User: The target is a SKP1-like protein from Pentapetalae. What kind of site does it offer my 63-residue minibinder?

Target sequence: MSSSTMLTLMSKDKEVFTIEQSLAIQSVTIKALVDDDCASSVIPLPNVDAKTLTLVIEFLKKHALFTAAKDEYTKLTQLENKEEVEDSENGEKKRAREEEKKKLDLLDNDVKSVCKDLNNETLLEVIQAANYLNIRALLDVTCQQVADSMKGKTPEEIRKMFKIKNDFTPEEEEAVRKENPWVHE

Starting binder: MTFREEFFDAILDVFAGKGKRKVRKKIKKMSFEELKEYFKKNKKKNENAYIAFLILEKIKKEQ

Expert: The site is a set of helices and loops where nonpolar target residues, including L139, C143, M150, I158 and I164, lie among charged ones such as R136, D140, R159 and D167. The binder meets it mainly through helices 1 and 4, with help from helix 3. All structures and outcomes here are computed, so none reflects a measurement of binding.

User: Taking the starting binder as the baseline, what happens with F3W, N48V and I51E together?

Expert: In helix 1, binder F3 rests on target I127, N131 and L139. In helix 4, N48 touches target I158, and I51 sits against P155, I158 and R159. This candidate ranks far lower, with no reliable bound arrangement, and is dropped. Burying a charge at position 51 is a plausible cause, but the changes cannot be judged separately.

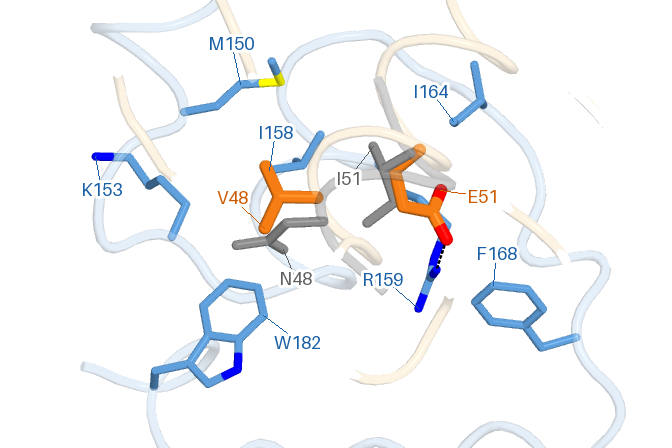
Binder changes I51E and N48V near target M150, I158 and R159, with old side chains gray, new ones orange and target residues blue. Each close-up shows one of several predicted models, with close polar atoms joined by dashes; the text goes by what most predictions agree on, which may be fewer bonds.

User: What about N48E alone?

Expert: Binder N48 lies against target I158. With glutamate there, predicted affinity is essentially unchanged, so the baseline stays. E48 makes no lasting target contact, and binder E47 stops packing against target R159. Meanwhile, binder I11 and F15 reach target M150 and I158 respectively, and binder E6 hydrogen-bonds to the backbone of target D140. These gains and losses may cancel.

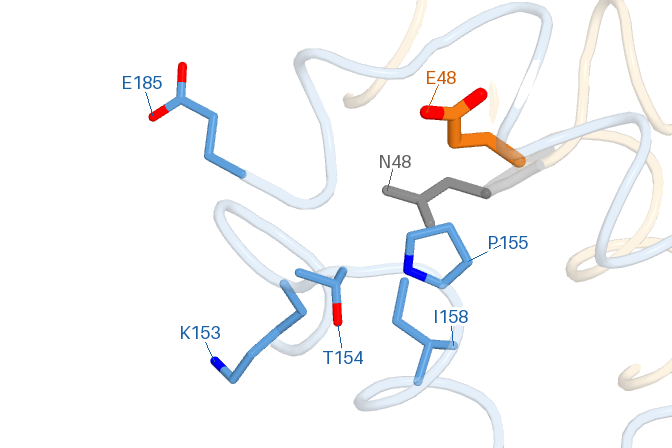
Binder change N48E beside target K153, P155 and I158.

User: How does E6L fare?

Expert: Binder E6, in helix 1, forms a salt bridge with target R136 but also presses against the similarly charged D140. The candidate ranks higher and becomes the baseline. L6 nestles against target R136, L139 and D140. Relief of charge repulsion, together with added nonpolar contact, probably outweighs the lost salt bridge.

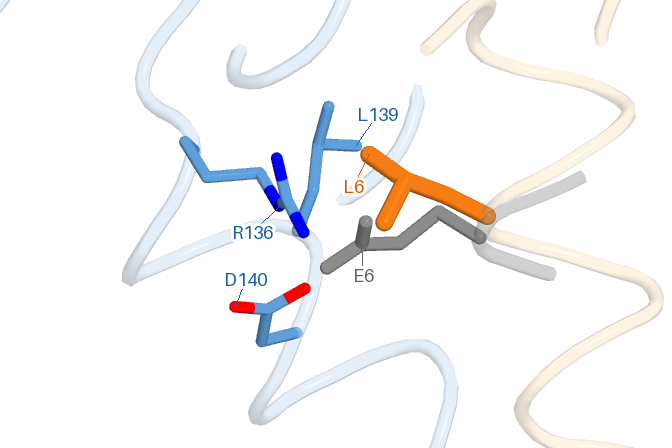
Binder change E6L with target R136, L139 and D140.

User: And L6F at the same position?

Expert: This replaces the leucine touching target R136, L139 and D140. Predicted affinity falls, so L6 is kept. F6 still meets R136 and D140 but misses L139. Farther away, binder K43 loses a salt bridge to target D167, and binder K44 loses contact with target E172. The rigid ring seems to fit this spot less well than leucine does.

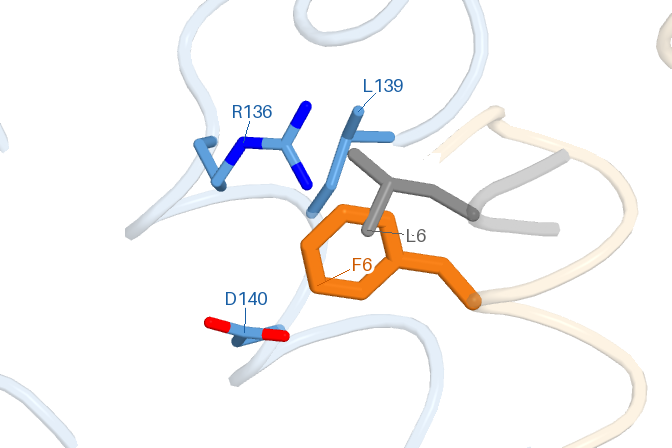
Binder change L6F with target R136, L139 and D140.

User: What does A52M do?

Expert: Binder A52, in helix 4, only grazes target M150. The change is expected to hurt badly and is not kept. No dependable complex emerges, so there are no new contacts to inspect. There may be too little room here for a long side chain.

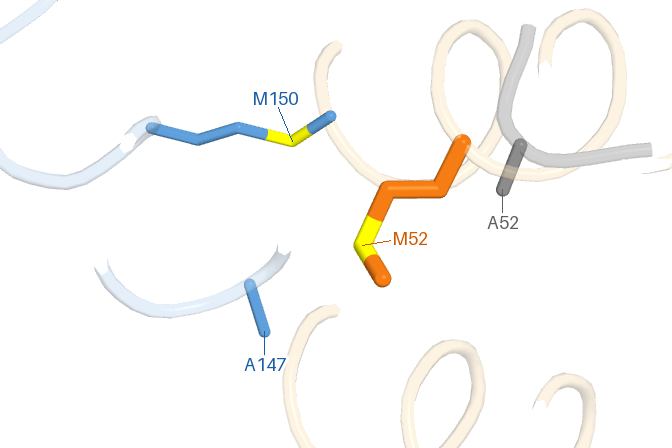
Binder change A52M near target A147 and M150.

User: Suppose F7L, A10R and E62L come together?

Expert: Binder F7 and A10, in helix 1, both lean on target C143, while E62, in the binder's tail, just brushes target Q128. Predicted affinity falls sharply, the binder's placement becomes uncertain, and the baseline stands. Arginine might crowd the close approach to C143, and leucine might fill less of the ring's space, but no single change can be blamed.

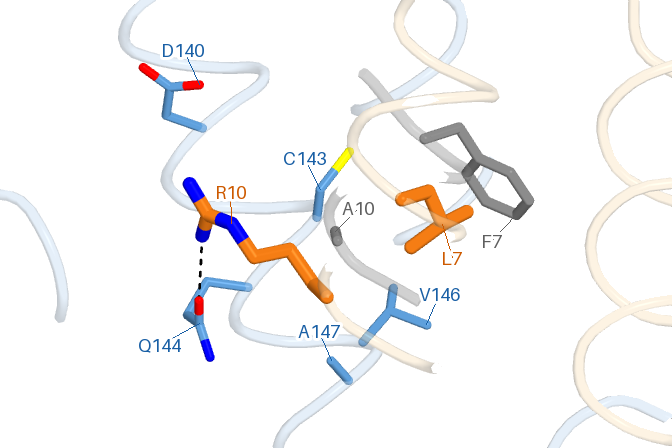
Binder changes A10R and F7L among target D140, C143, Q144, V146 and A147.

User: What is predicted for D13E?

Expert: Binder D13 is in helix 1 and has no consistent contact with the target. The candidate ranks about level with the baseline, and D13 stays. E13 finds no steady partner either, so lengthening the side chain while keeping its charge probably leaves the interface much as it is.

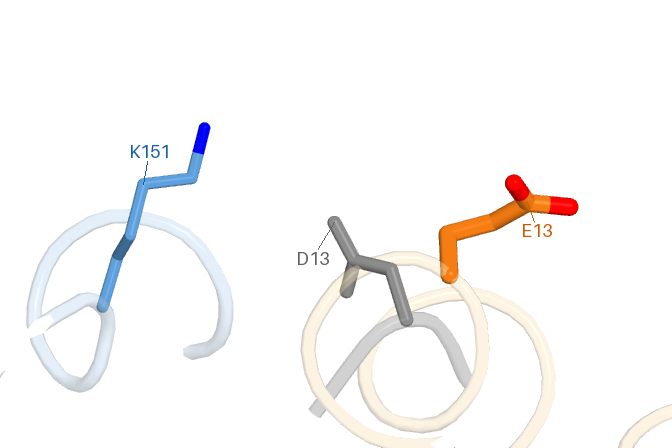
Binder change D13E with target K151.

User: How about L54W?

Expert: Binder L54, in helix 4, rests against target I164. With tryptophan, the candidate ranks far lower and is set aside. Its bound position is too uncertain to describe, though the large ring may simply overfill a space that accommodates leucine.

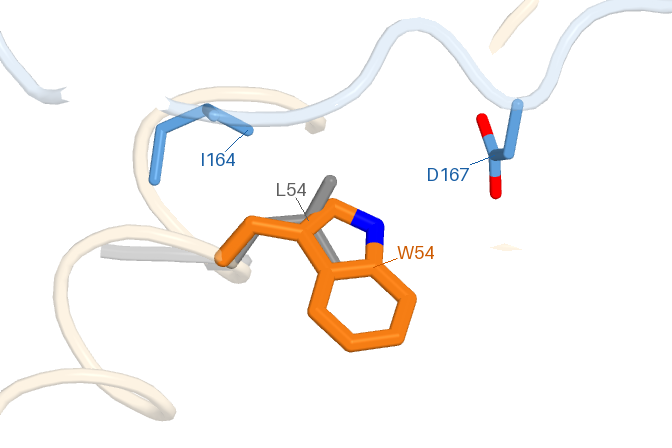
Binder change L54W beside target I164 and D167.

User: What follows from K43E?

Expert: Binder K43, in helix 3, forms salt bridges with target D167 and E172 and lies against F168. Reversing its charge is expected to hurt, so lysine remains. E43 pairs with target R159 instead. Binder F3 gains contact with target C143, and binder K58 with target L124, but K58 loses its hydrogen bond to the target F162 backbone, and binder K44 leaves target E172. The new pairing apparently cannot make up for abandoning the acidic patch.

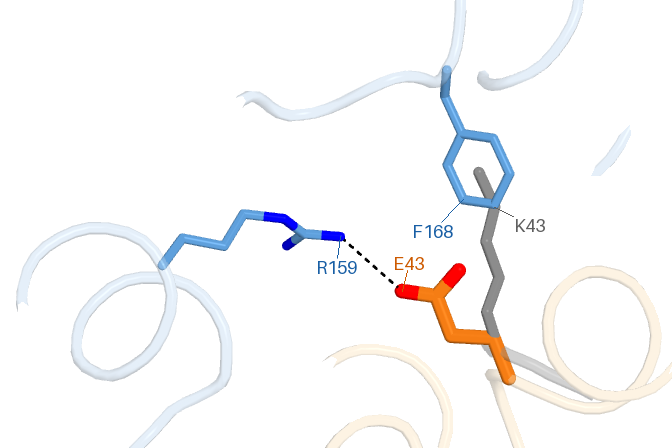
Binder change K43E near target R159 and F168, with the old binder overlaid on the new pose.

User: And the combination K43R, I55T and K58E?

Expert: Binder K43 again starts out with target D167, E172 and F168. In helix 4, I55 fits against target L124, F162 and I164, while K58 hydrogen-bonds to the backbone of target F162 and K163. Predicted affinity falls steeply, leaving no trustworthy complex, and the baseline holds. Threonine offers less nonpolar surface, and glutamate cannot donate lysine's hydrogen bonds. Either could matter, but this candidate isolates none of its changes.

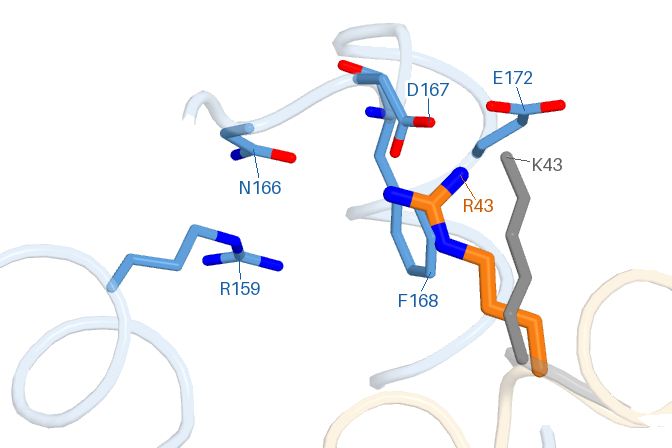
Binder change K43R near target D167, F168 and E172, with the candidate overlaid on the earlier design's pose.

User: Where does A52F land?

Expert: The alanine in binder helix 4 makes only glancing contact with target M150. This candidate ranks far below the baseline, again without a credible bound structure, so A52 stays. Since flexible methionine and rigid phenylalanine fare alike, the position likely needs a small side chain.

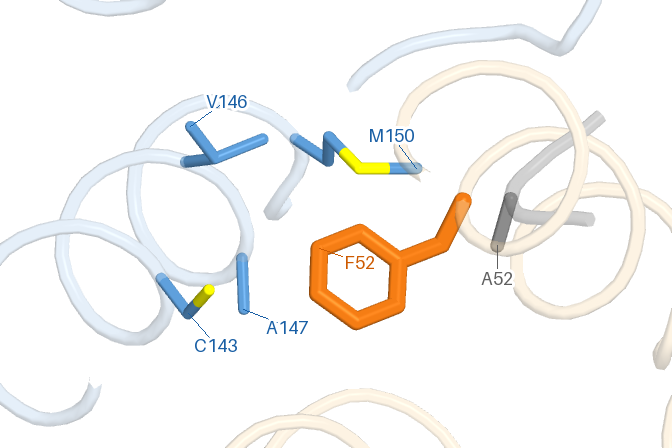
Binder change A52F among target C143, V146, A147 and M150.

User: What happens with F3L?

Expert: Binder F3 touches target I127, N131 and L139. Predicted affinity rises, and F3L joins E6L in the baseline. L3 itself retains only N131, but nearby binder residues gain packing: M1 with target R136, F7 with target V146, and A10 with target Q144. Binder K44 and E47 lose contact with target E172 and F168 respectively. The smaller side chain may let helix 1 settle more snugly as a whole.

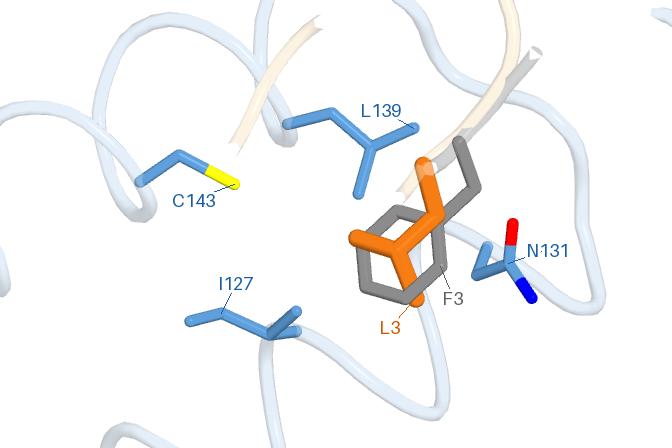
Binder change F3L with target I127, N131, L139 and C143.

User: How does I51F compare?

Expert: Binder I51, in helix 4, is tucked against target P155, I158 and R159. Phenylalanine is expected to hurt greatly and is not carried forward. The binder cannot be placed with any certainty. Both residues are nonpolar, which suggests that size and shape matter at this position.

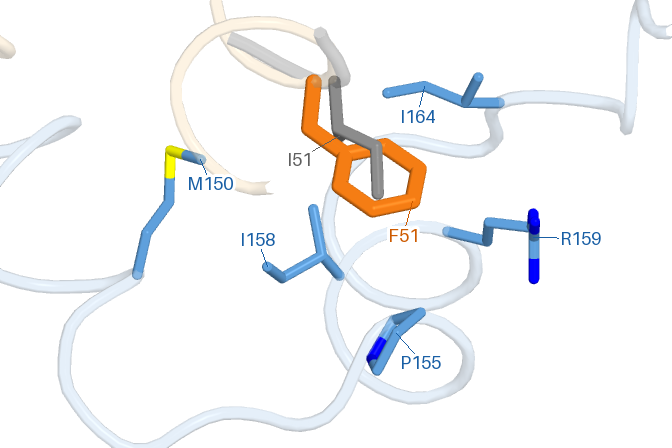
Binder change I51F among target M150, P155, I158, R159 and I164.

User: What about K43R, E47P and N48M together?

Expert: In the current baseline, binder K43 pairs with target D167. At the start of helix 4, E47 touches target P155 and forms a salt bridge with R159, while N48 touches target I158 and hydrogen-bonds to the K153 backbone. The candidate ranks higher, and all three changes enter the baseline.

R43 forms salt bridges with target D167 and E172, hydrogen-bonds to the D167 backbone and lies along D167 and F168. P47 meets target P155, F168 and V176, and M48 covers target P155 and I158. Binder F15, K44 and Y50 also gain contact with target W182, E172 and F168 respectively. Arginine's broad charged group may suit the acidic patch, proline is often tolerated in a helix's first turn, and methionine adds nonpolar surface. The credit, however, belongs to the set.

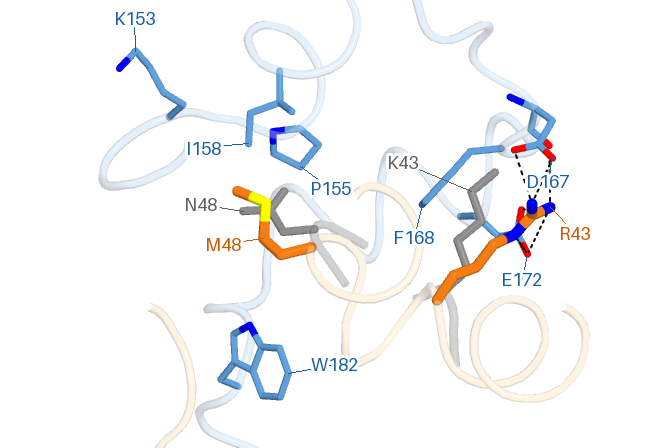
Binder changes N48M and K43R near target P155, I158, D167, F168 and E172, with the old binder overlaid on the new pose.

User: What do L3V, Y50F and L54G do as a group?

Expert: Binder L3 touches target N131. In helix 4, Y50 hydrogen-bonds to target D167 and rests on D167 and F168, and L54 meets target I164. The candidate ranks far lower, has no well-defined bound position, and is discarded. Phenylalanine lacks tyrosine's hydrogen-bonding hydroxyl, glycine removes packing and can loosen a helix, and valine shortens the reach at position 3. Any of these could contribute.

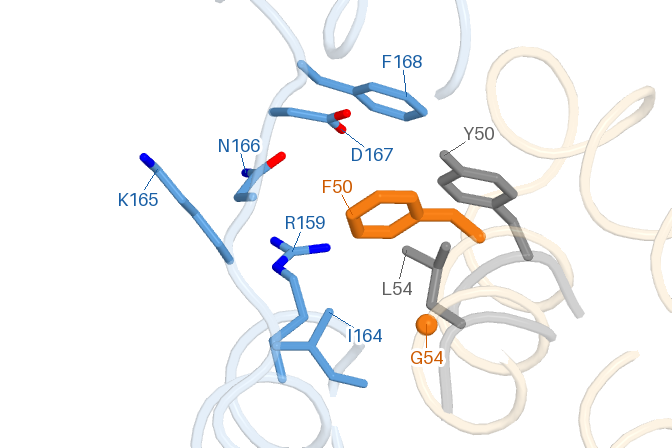
Binder changes Y50F and L54G beside target I164, D167 and F168.

User: Which design comes out best overall?

Expert: The one carrying F3L, E6L, K43R, E47P and N48M. It ranks far higher than the starting binder, and its interface is predicted with confidence.

Final binder: MTLRELFFDAILDVFAGKGKRKVRKKIKKMSFEELKEYFKKNRKKNPMAYIAFLILEKIKKEQ

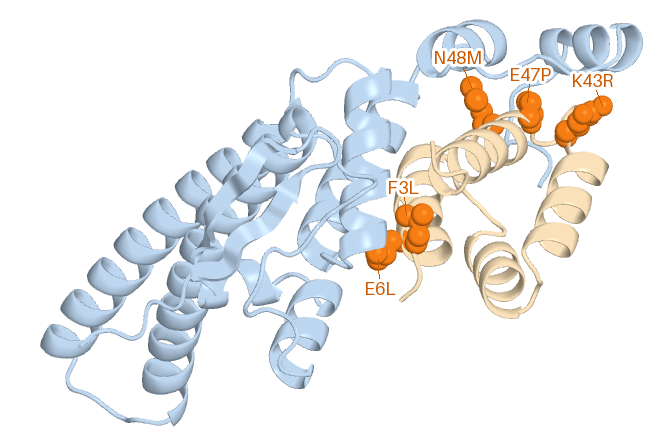
The whole final complex, with the target pale blue, the binder pale orange and side chains that differ from the start as orange spheres.

User: So what does this target want from a binder?

Expert: The predictions favor a nonpolar face on binder helix 1, with F7, A10, I11, V14 and F15 covering the target from C143 to K151. Leucine is preferred to phenylalanine at binder positions 3 and 6, and to glutamate at position 6, beside target D140.

On helix 4, they favor keeping aliphatic I51, L54, I55 and I59 against the target surface that includes I158, I164, F162 and L124, with a small residue at position 52. Binder Y50 and K58 supply hydrogen bonds, though neither is changed alone. Binder position 43 does better positive than negative near target D167 and E172, and R43 is favored as a set with nonpolar P47 and M48.

The predictions argue against bulk at binder position 52, phenylalanine at 51 and tryptophan at 54. Less certainly, because the evidence comes from combined changes, they also discourage putting charged or polar side chains at positions 10, 51 and 55, or glycine at 54.